Side-chain replacements in an antibody Fv against RlpA

The target was the endolytic peptidoglycan transglycosylase RlpA from Hyphomicrobiales, possibly one domain of it: MGHRLNAAAAMIAASLAFTFSTGTASAQCGAASWYALTSKTASGERMNPAAMTAAHRSLPFGTKIKVVNKANGKSVVVRINDRGPFAKGRVLDLSKAAAQQLGFIRSGHTPVCIDRLS

The starting binder was an antibody Fv: VH: QVQLVESGGGVVRPGRSLRLSCAASGFTDNFLIMNWVRQAPGKGLEWVAYIISYGVMKYYRDSVKGRFTISRDDSKNTLYLQMNSLRTEDTAVYYCARNGPYYSRGKGWNLIIDVWGLGTTVTVSS VL: DIVMTQSPLSLSVTPGEPASISCRSSQSLLDYYGYSFLDWYLQKPGHSPQLLIYLASDRFSGVPDRFSGSGSGTEYTLKISRVEAEDVGVYYCMQSIKNPVTFGQGTKLEIK

Folding the sequences together gives this model.
């Protein structure tokens, strides 16, 4: 699934995203996918498939998260630079580079848990 | 080739329990999402529940919440549905179904229900 | 819950003629990026469902090109350009944008 936000939607989301999220001490878990389209992200950056970045529904842009692929135990650190509401069950969309390091390019999706680092 | 085969259906009285199984074979990759979908006699399809691999997330339709438990054993490639407190309206053919990953140009990767089992029949009657 | 309404519920078609099935949703099926989470299935008599079209318009592998899907938002259409005998069965639309996943009531297609 591609994650492109038009600028108006991103600005509205930013103004409403006071926050929450979670500081859960426990990991947020669900499905992740990856995308490589080089459109403008909700943060205003161009999507760069080679950068270690991700889309998340609510975490502030610039947040670093540790992402663990539950299928194989691999992990990466990525920076949130995009927004993405998903189909139910999806929690994260990753850059191609992050998906490559997590080992799920061919499957397109993997079960993950994420922890906020910053 | 991927195949899904359900078992464990039967005829039971209201209030009883059944456990359905779905054996998956022919997979070369981990499967991510498995579903139960049911079809009452002469009626349409009704989604029941899904589970994501490694149990990271489960969802149920409201009418079965608290009575049904979906689970999976990834080492056996088997999906389960524990059905407690069965009611006559639970009478149906129960299908297991999996979501496979599909890339769509301009739309990215998506998980689409692409493989269905043969179904197992549950009848709840006095 | 998103209610999915199909029209017609039954359809009788002369072989070789076109058929069209509508599916309307009570809420938009567009995700945040504007992609439609609407899939079409065929259940042939005595069989389990099989996928025809996903994401409103993408034809599943092995599905003949006489099947096409279109639509967006709350209105979707499955078209069969020339109906063949193997196309008989019940057609369902399905949304997966919100839990619970819901199906339309089904449209039975028969040959005249």

The site included the target's G84 to R90 loop and a neighbouring surface around W34 and G108 to P111. The light chain met target A87 and K88, while the heavy chain covered target W34, G89 and G108 to P111, reaching C29 and K70 as well. Binder residues are marked heavy or light, and numbering runs sequentially along each chain. All structures and outcomes here were computed, and none came from an assay.

1. The first round made the replacement light S96->K in CDR-L3, which was predicted to be neutral. Serine had only grazed target A87 and K88, and the longer, positive lysine did no more. The starting design was kept.

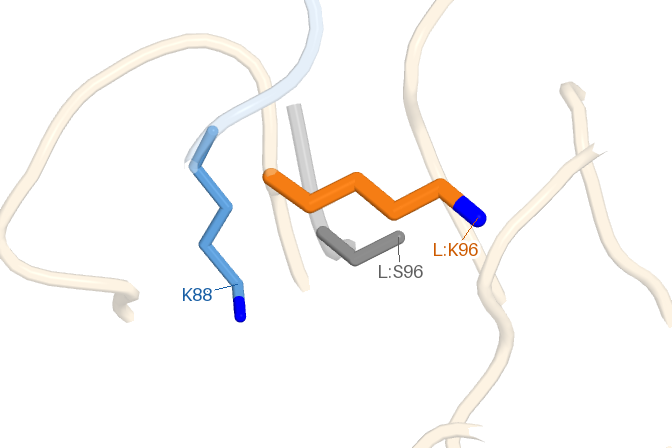
Light S96->K beside target K88, with the old side chain gray, the new one orange and the target blue. Dashes in these pictures mark polar contacts in a single prediction; the text follows the consensus of the predictions, so the two can differ.

2. With heavy N30->V + heavy N110->L, computed binding went down sharply. Heavy N30 in CDR-H1 had made no lasting contact, and heavy N110 in CDR-H3 had only brushed target R90. With both amides turned hydrophobic, the binder could not be placed reliably. Such sparse contacts did not explain the loss, and the pair was dropped.

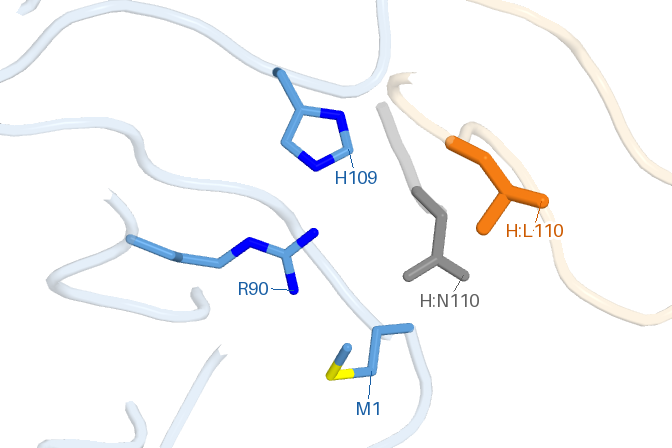
Heavy N110->L laid onto the earlier design's pose, with target R90 and H109.

3. Light Y33->R + light F37->L, both in CDR-L1, was predicted to be beneficial. Tyrosine had skimmed target D82 and R83, whereas arginine lay against target Y35, although near the like charge of target R90. Leucine kept phenylalanine's contact with target A87. Elsewhere, light Y32 gained contact with target G84 and a hydrogen bond to target D93, and heavy M57 reached target G30. The loop may have seated better, but neither replacement could be credited alone. Both were carried forward.

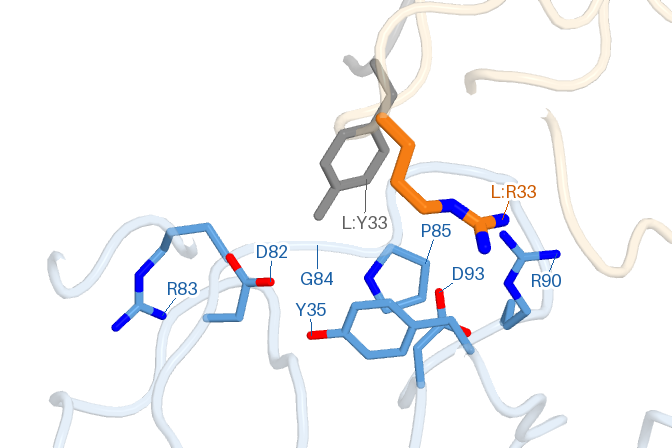
Light Y33->R with target Y35, D82, R83, R90 and D93.

4. The design carrying heavy Y50->F + heavy I113->T was predicted to bind more tightly and became the best design so far. In CDR-H2, losing the tyrosine hydroxyl removed a hydrogen bond to the backbone of target G89, but the ring now rested on target K88 as well as G89. In CDR-H3, threonine came just within reach of target K88, where isoleucine had made no stable contact. This round did not separate their effects.

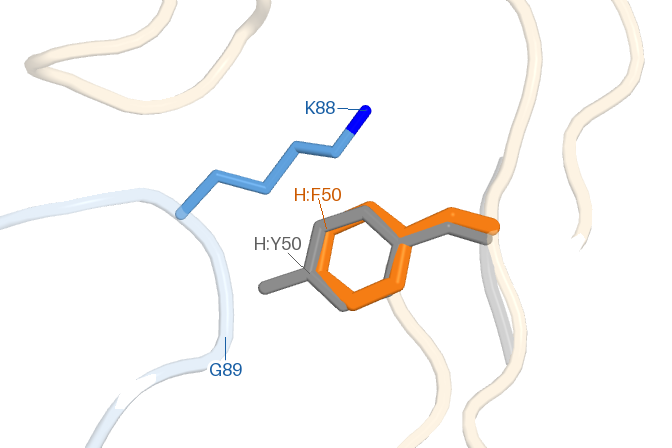
Heavy Y50->F with target K88 and G89.

5. Heavy F50->I was predicted to be severely damaging. Phenylalanine had lain against target K88 and G89, and with isoleucine no dependable binding arrangement emerged. A flat ring probably covered the lysine's aliphatic stem and the glycine backbone in a way a shorter, branched side chain could not. Phenylalanine stayed.

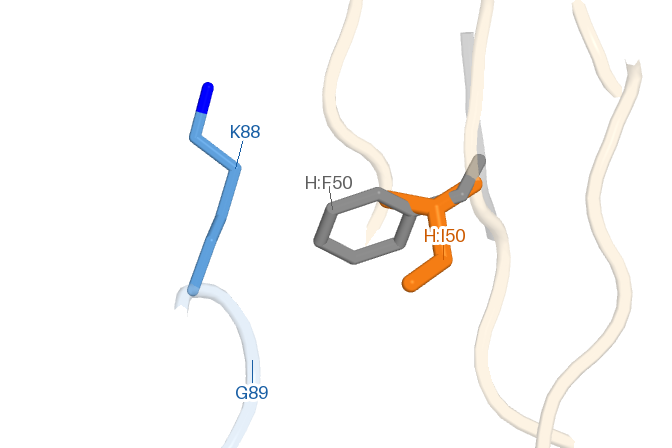
Heavy F50->I with target K88 and G89.

6. Heavy N99->D in CDR-H3 was predicted to be advantageous. Asparagine had scarcely reached target K88, while aspartate, similar in size but negative, formed a salt bridge with it. That pairing apparently outweighed the loss of a salt bridge between light D31 and target R90. The replacement was kept.

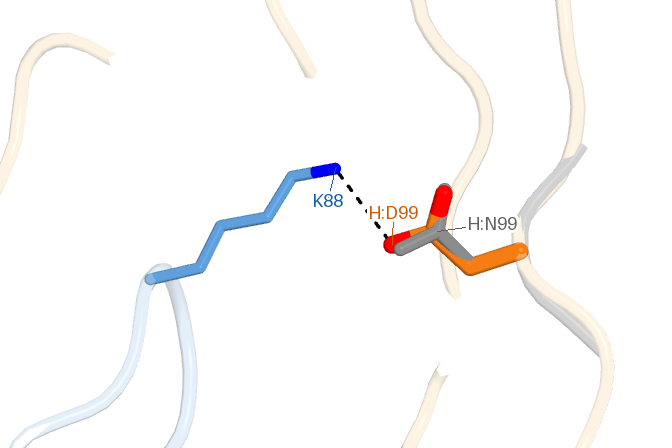
Heavy N99->D with target K88.

7. Heavy N35->Q + heavy V56->L left computed binding about level. Glutamine preserved asparagine's hydrogen bond to target K88. Valine had touched target C29, G30, K70 and P111, while the larger leucine retained only C29 and K70, suggesting some latitude in this patch. Neither replacement was adopted.

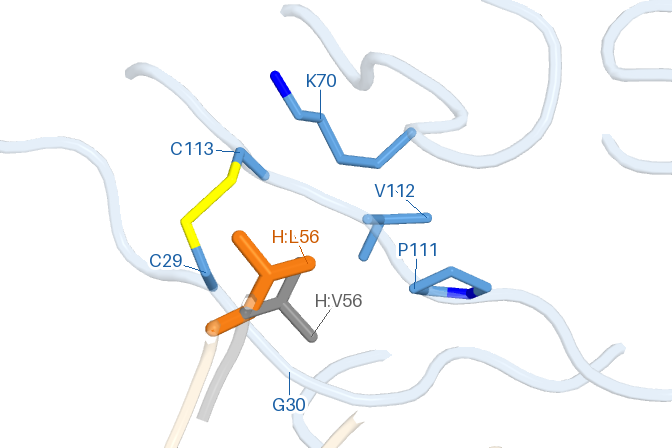
Heavy V56->L with target C29, G30, K70 and P111.

8. Light R33->K was predicted to be tolerated, without a gain. Lysine leaned on target Y35 as arginine had, so either long, positive side chain seemed to serve. The close approach to the positive target R90 disappeared, to no evident benefit, and arginine remained.

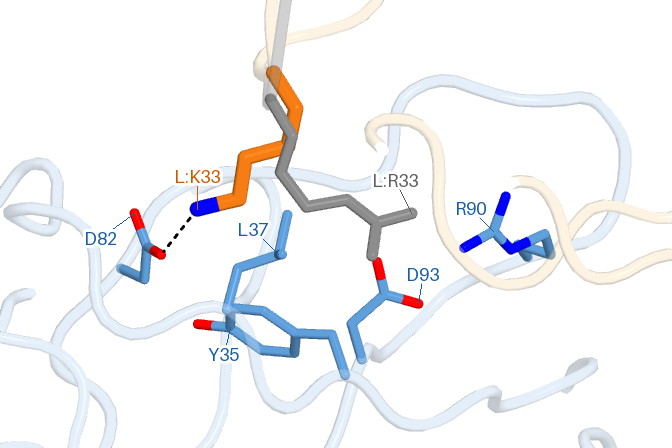
Light R33->K with target Y35, D82 and R90.

9. Heavy F50->Y, a return to the starting residue, was predicted to be neutral. Tyrosine kept the contacts with target K88 and G89 and restored the hydrogen bond to the G89 backbone, while heavy V56 lost touch with target C29. The ring therefore seemed to matter more than the hydroxyl. This hinted that heavy T113 had contributed in round 4, although the background had since changed. Phenylalanine was retained.

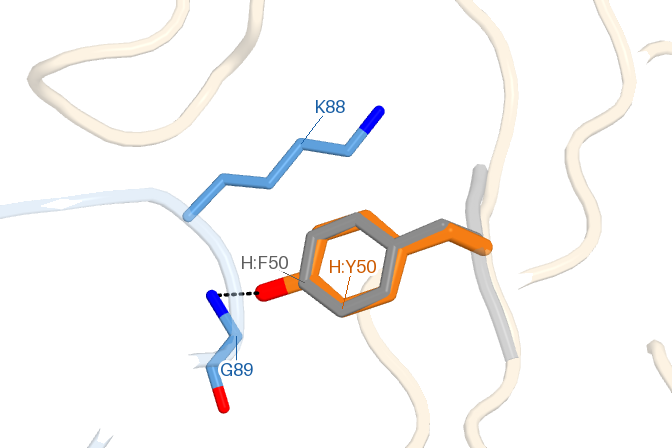
Heavy F50->Y with target K88 and G89.

10. After heavy N30->S, computed binding was essentially unchanged, and asparagine stayed. It had only grazed target S107, and serine made no persistent contact. This tolerance cast some suspicion on heavy N110->L in round 2, but serine is not valine, so the cause remained open.

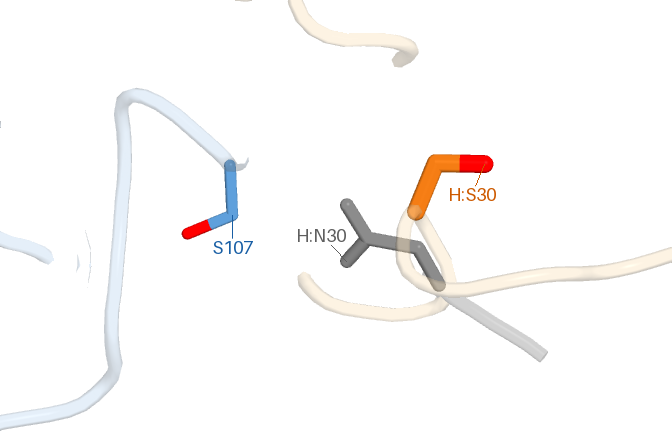
Heavy N30->S with target S107.

11. Heavy F50->Y + light D31->F was predicted to bind about as tightly as the best design so far. Tyrosine again added its hydrogen bond to the backbone of target G89. In CDR-L1, aspartate had hardly met target P85 and F86, whereas phenylalanine spread over both and onto target A87 and R90. Light I97, however, lost its contact with target F86, which may have offset the broader coverage. The pair was set aside.

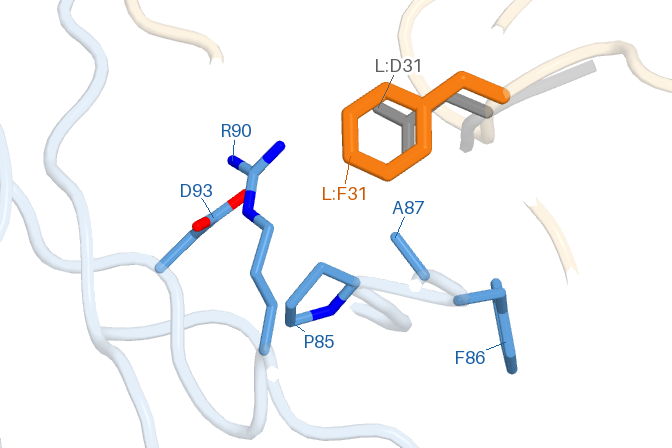
Light D31->F with target P85, F86, A87 and R90.

12. Heavy W109->Q in CDR-H3 was predicted to be strongly deleterious. Tryptophan had spanned target W34, S107, G108 and H109, while glutamine reached only G108. Heavy V56 also lost target C29, and light I97 lost target F86. The broad indole probably served as an anchor that a slim polar side chain could not replace, and it was retained.

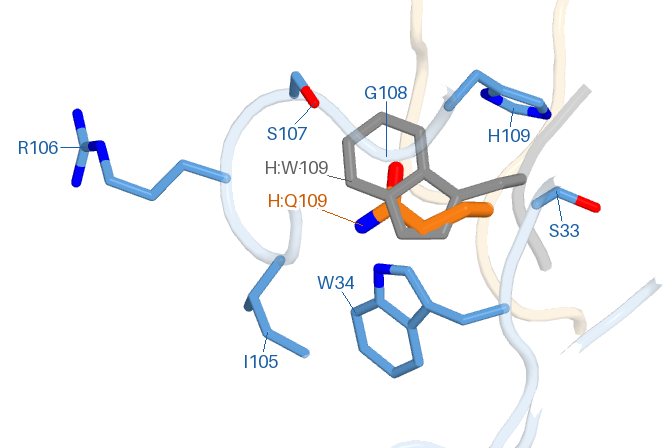
Heavy W109->Q with target W34, S107, G108 and H109.

13. With light D31->Q, computed binding went up. Where aspartate had merely brushed target P85 and F86, glutamine settled against both and hydrogen-bonded to the F86 backbone. Light R33 gained a hydrogen bond to target S39 and a salt bridge with target D82, and light I97 gained a backbone-to-backbone hydrogen bond with target A87. Phenylalanine in round 11 had also removed the charge and added contact, so the amide's hydrogen bond and these neighbouring gains were the likelier explanation. Glutamine was carried forward.

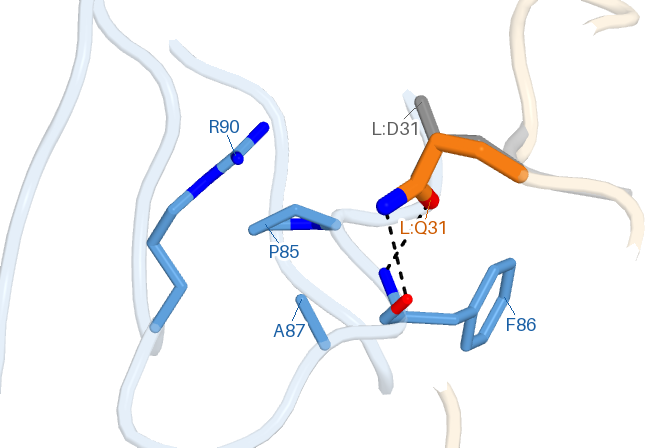
Light D31->Q with target P85, F86, A87 and R90.

14. Heavy M57->L in CDR-H2 was predicted to be neutral and was not adopted. Methionine had touched target G30 and G89, and the branched leucine kept only G30, suggesting that its reach to G89 was dispensable.

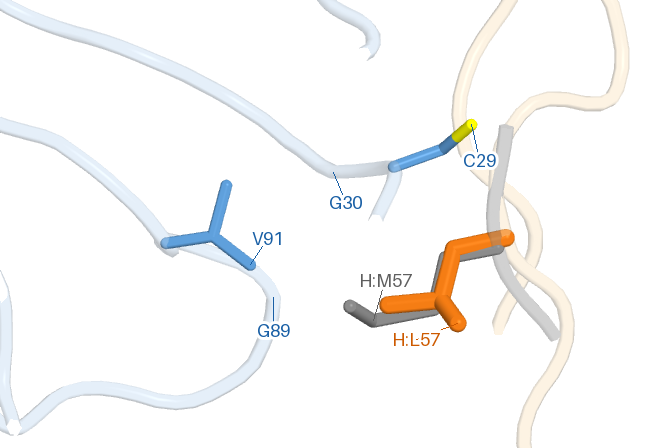
Heavy M57->L with target G30 and G89.

The best design overall came from round 13 and carried heavy Y50->F + heavy N99->D + heavy I113->T + light D31->Q + light Y33->R + light F37->L. It was predicted to bind far more tightly than the start, with a confidently modelled interface.

Its sequence was: VH: QVQLVESGGGVVRPGRSLRLSCAASGFTDNFLIMNWVRQAPGKGLEWVAFIISYGVMKYYRDSVKGRFTISRDDSKNTLYLQMNSLRTEDTAVYYCARDGPYYSRGKGWNLITDVWGLGTTVTVSS VL: DIVMTQSPLSLSVTPGEPASISCRSSQSLLQYRGYSLLDWYLQKPGHSPQLLIYLASDRFSGVPDRFSGSGSGTEYTLKISRVEAEDVGVYYCMQSIKNPVTFGQGTKLEIK

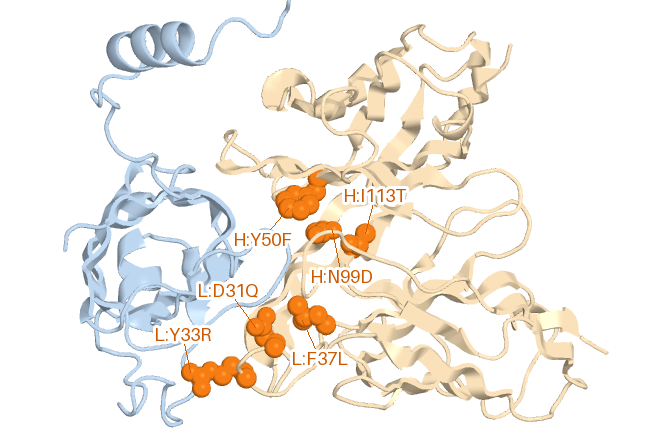
The whole final complex, with the target pale blue, the binder pale orange and side chains that differ from the start as orange spheres.

Against this target, the predictions favored a binder that surrounded target K88, with an aromatic ring at heavy 50, an aspartate at heavy 99 and a hydrogen-bonding amide at heavy 35. They also favored tryptophan at heavy 109 across target W34 and S107 to H109, glutamine at light 31 against the target F86 backbone, and a long, positive side chain at light 33 beside target Y35, introduced together with leucine at light 37. Heavy 56, heavy 57 and light 96 appeared more forgiving. The predictions argued against trading the ring at heavy 50 for a branched aliphatic group, trading heavy W109 for a smaller polar residue, or making heavy 30 and 110 hydrophobic together.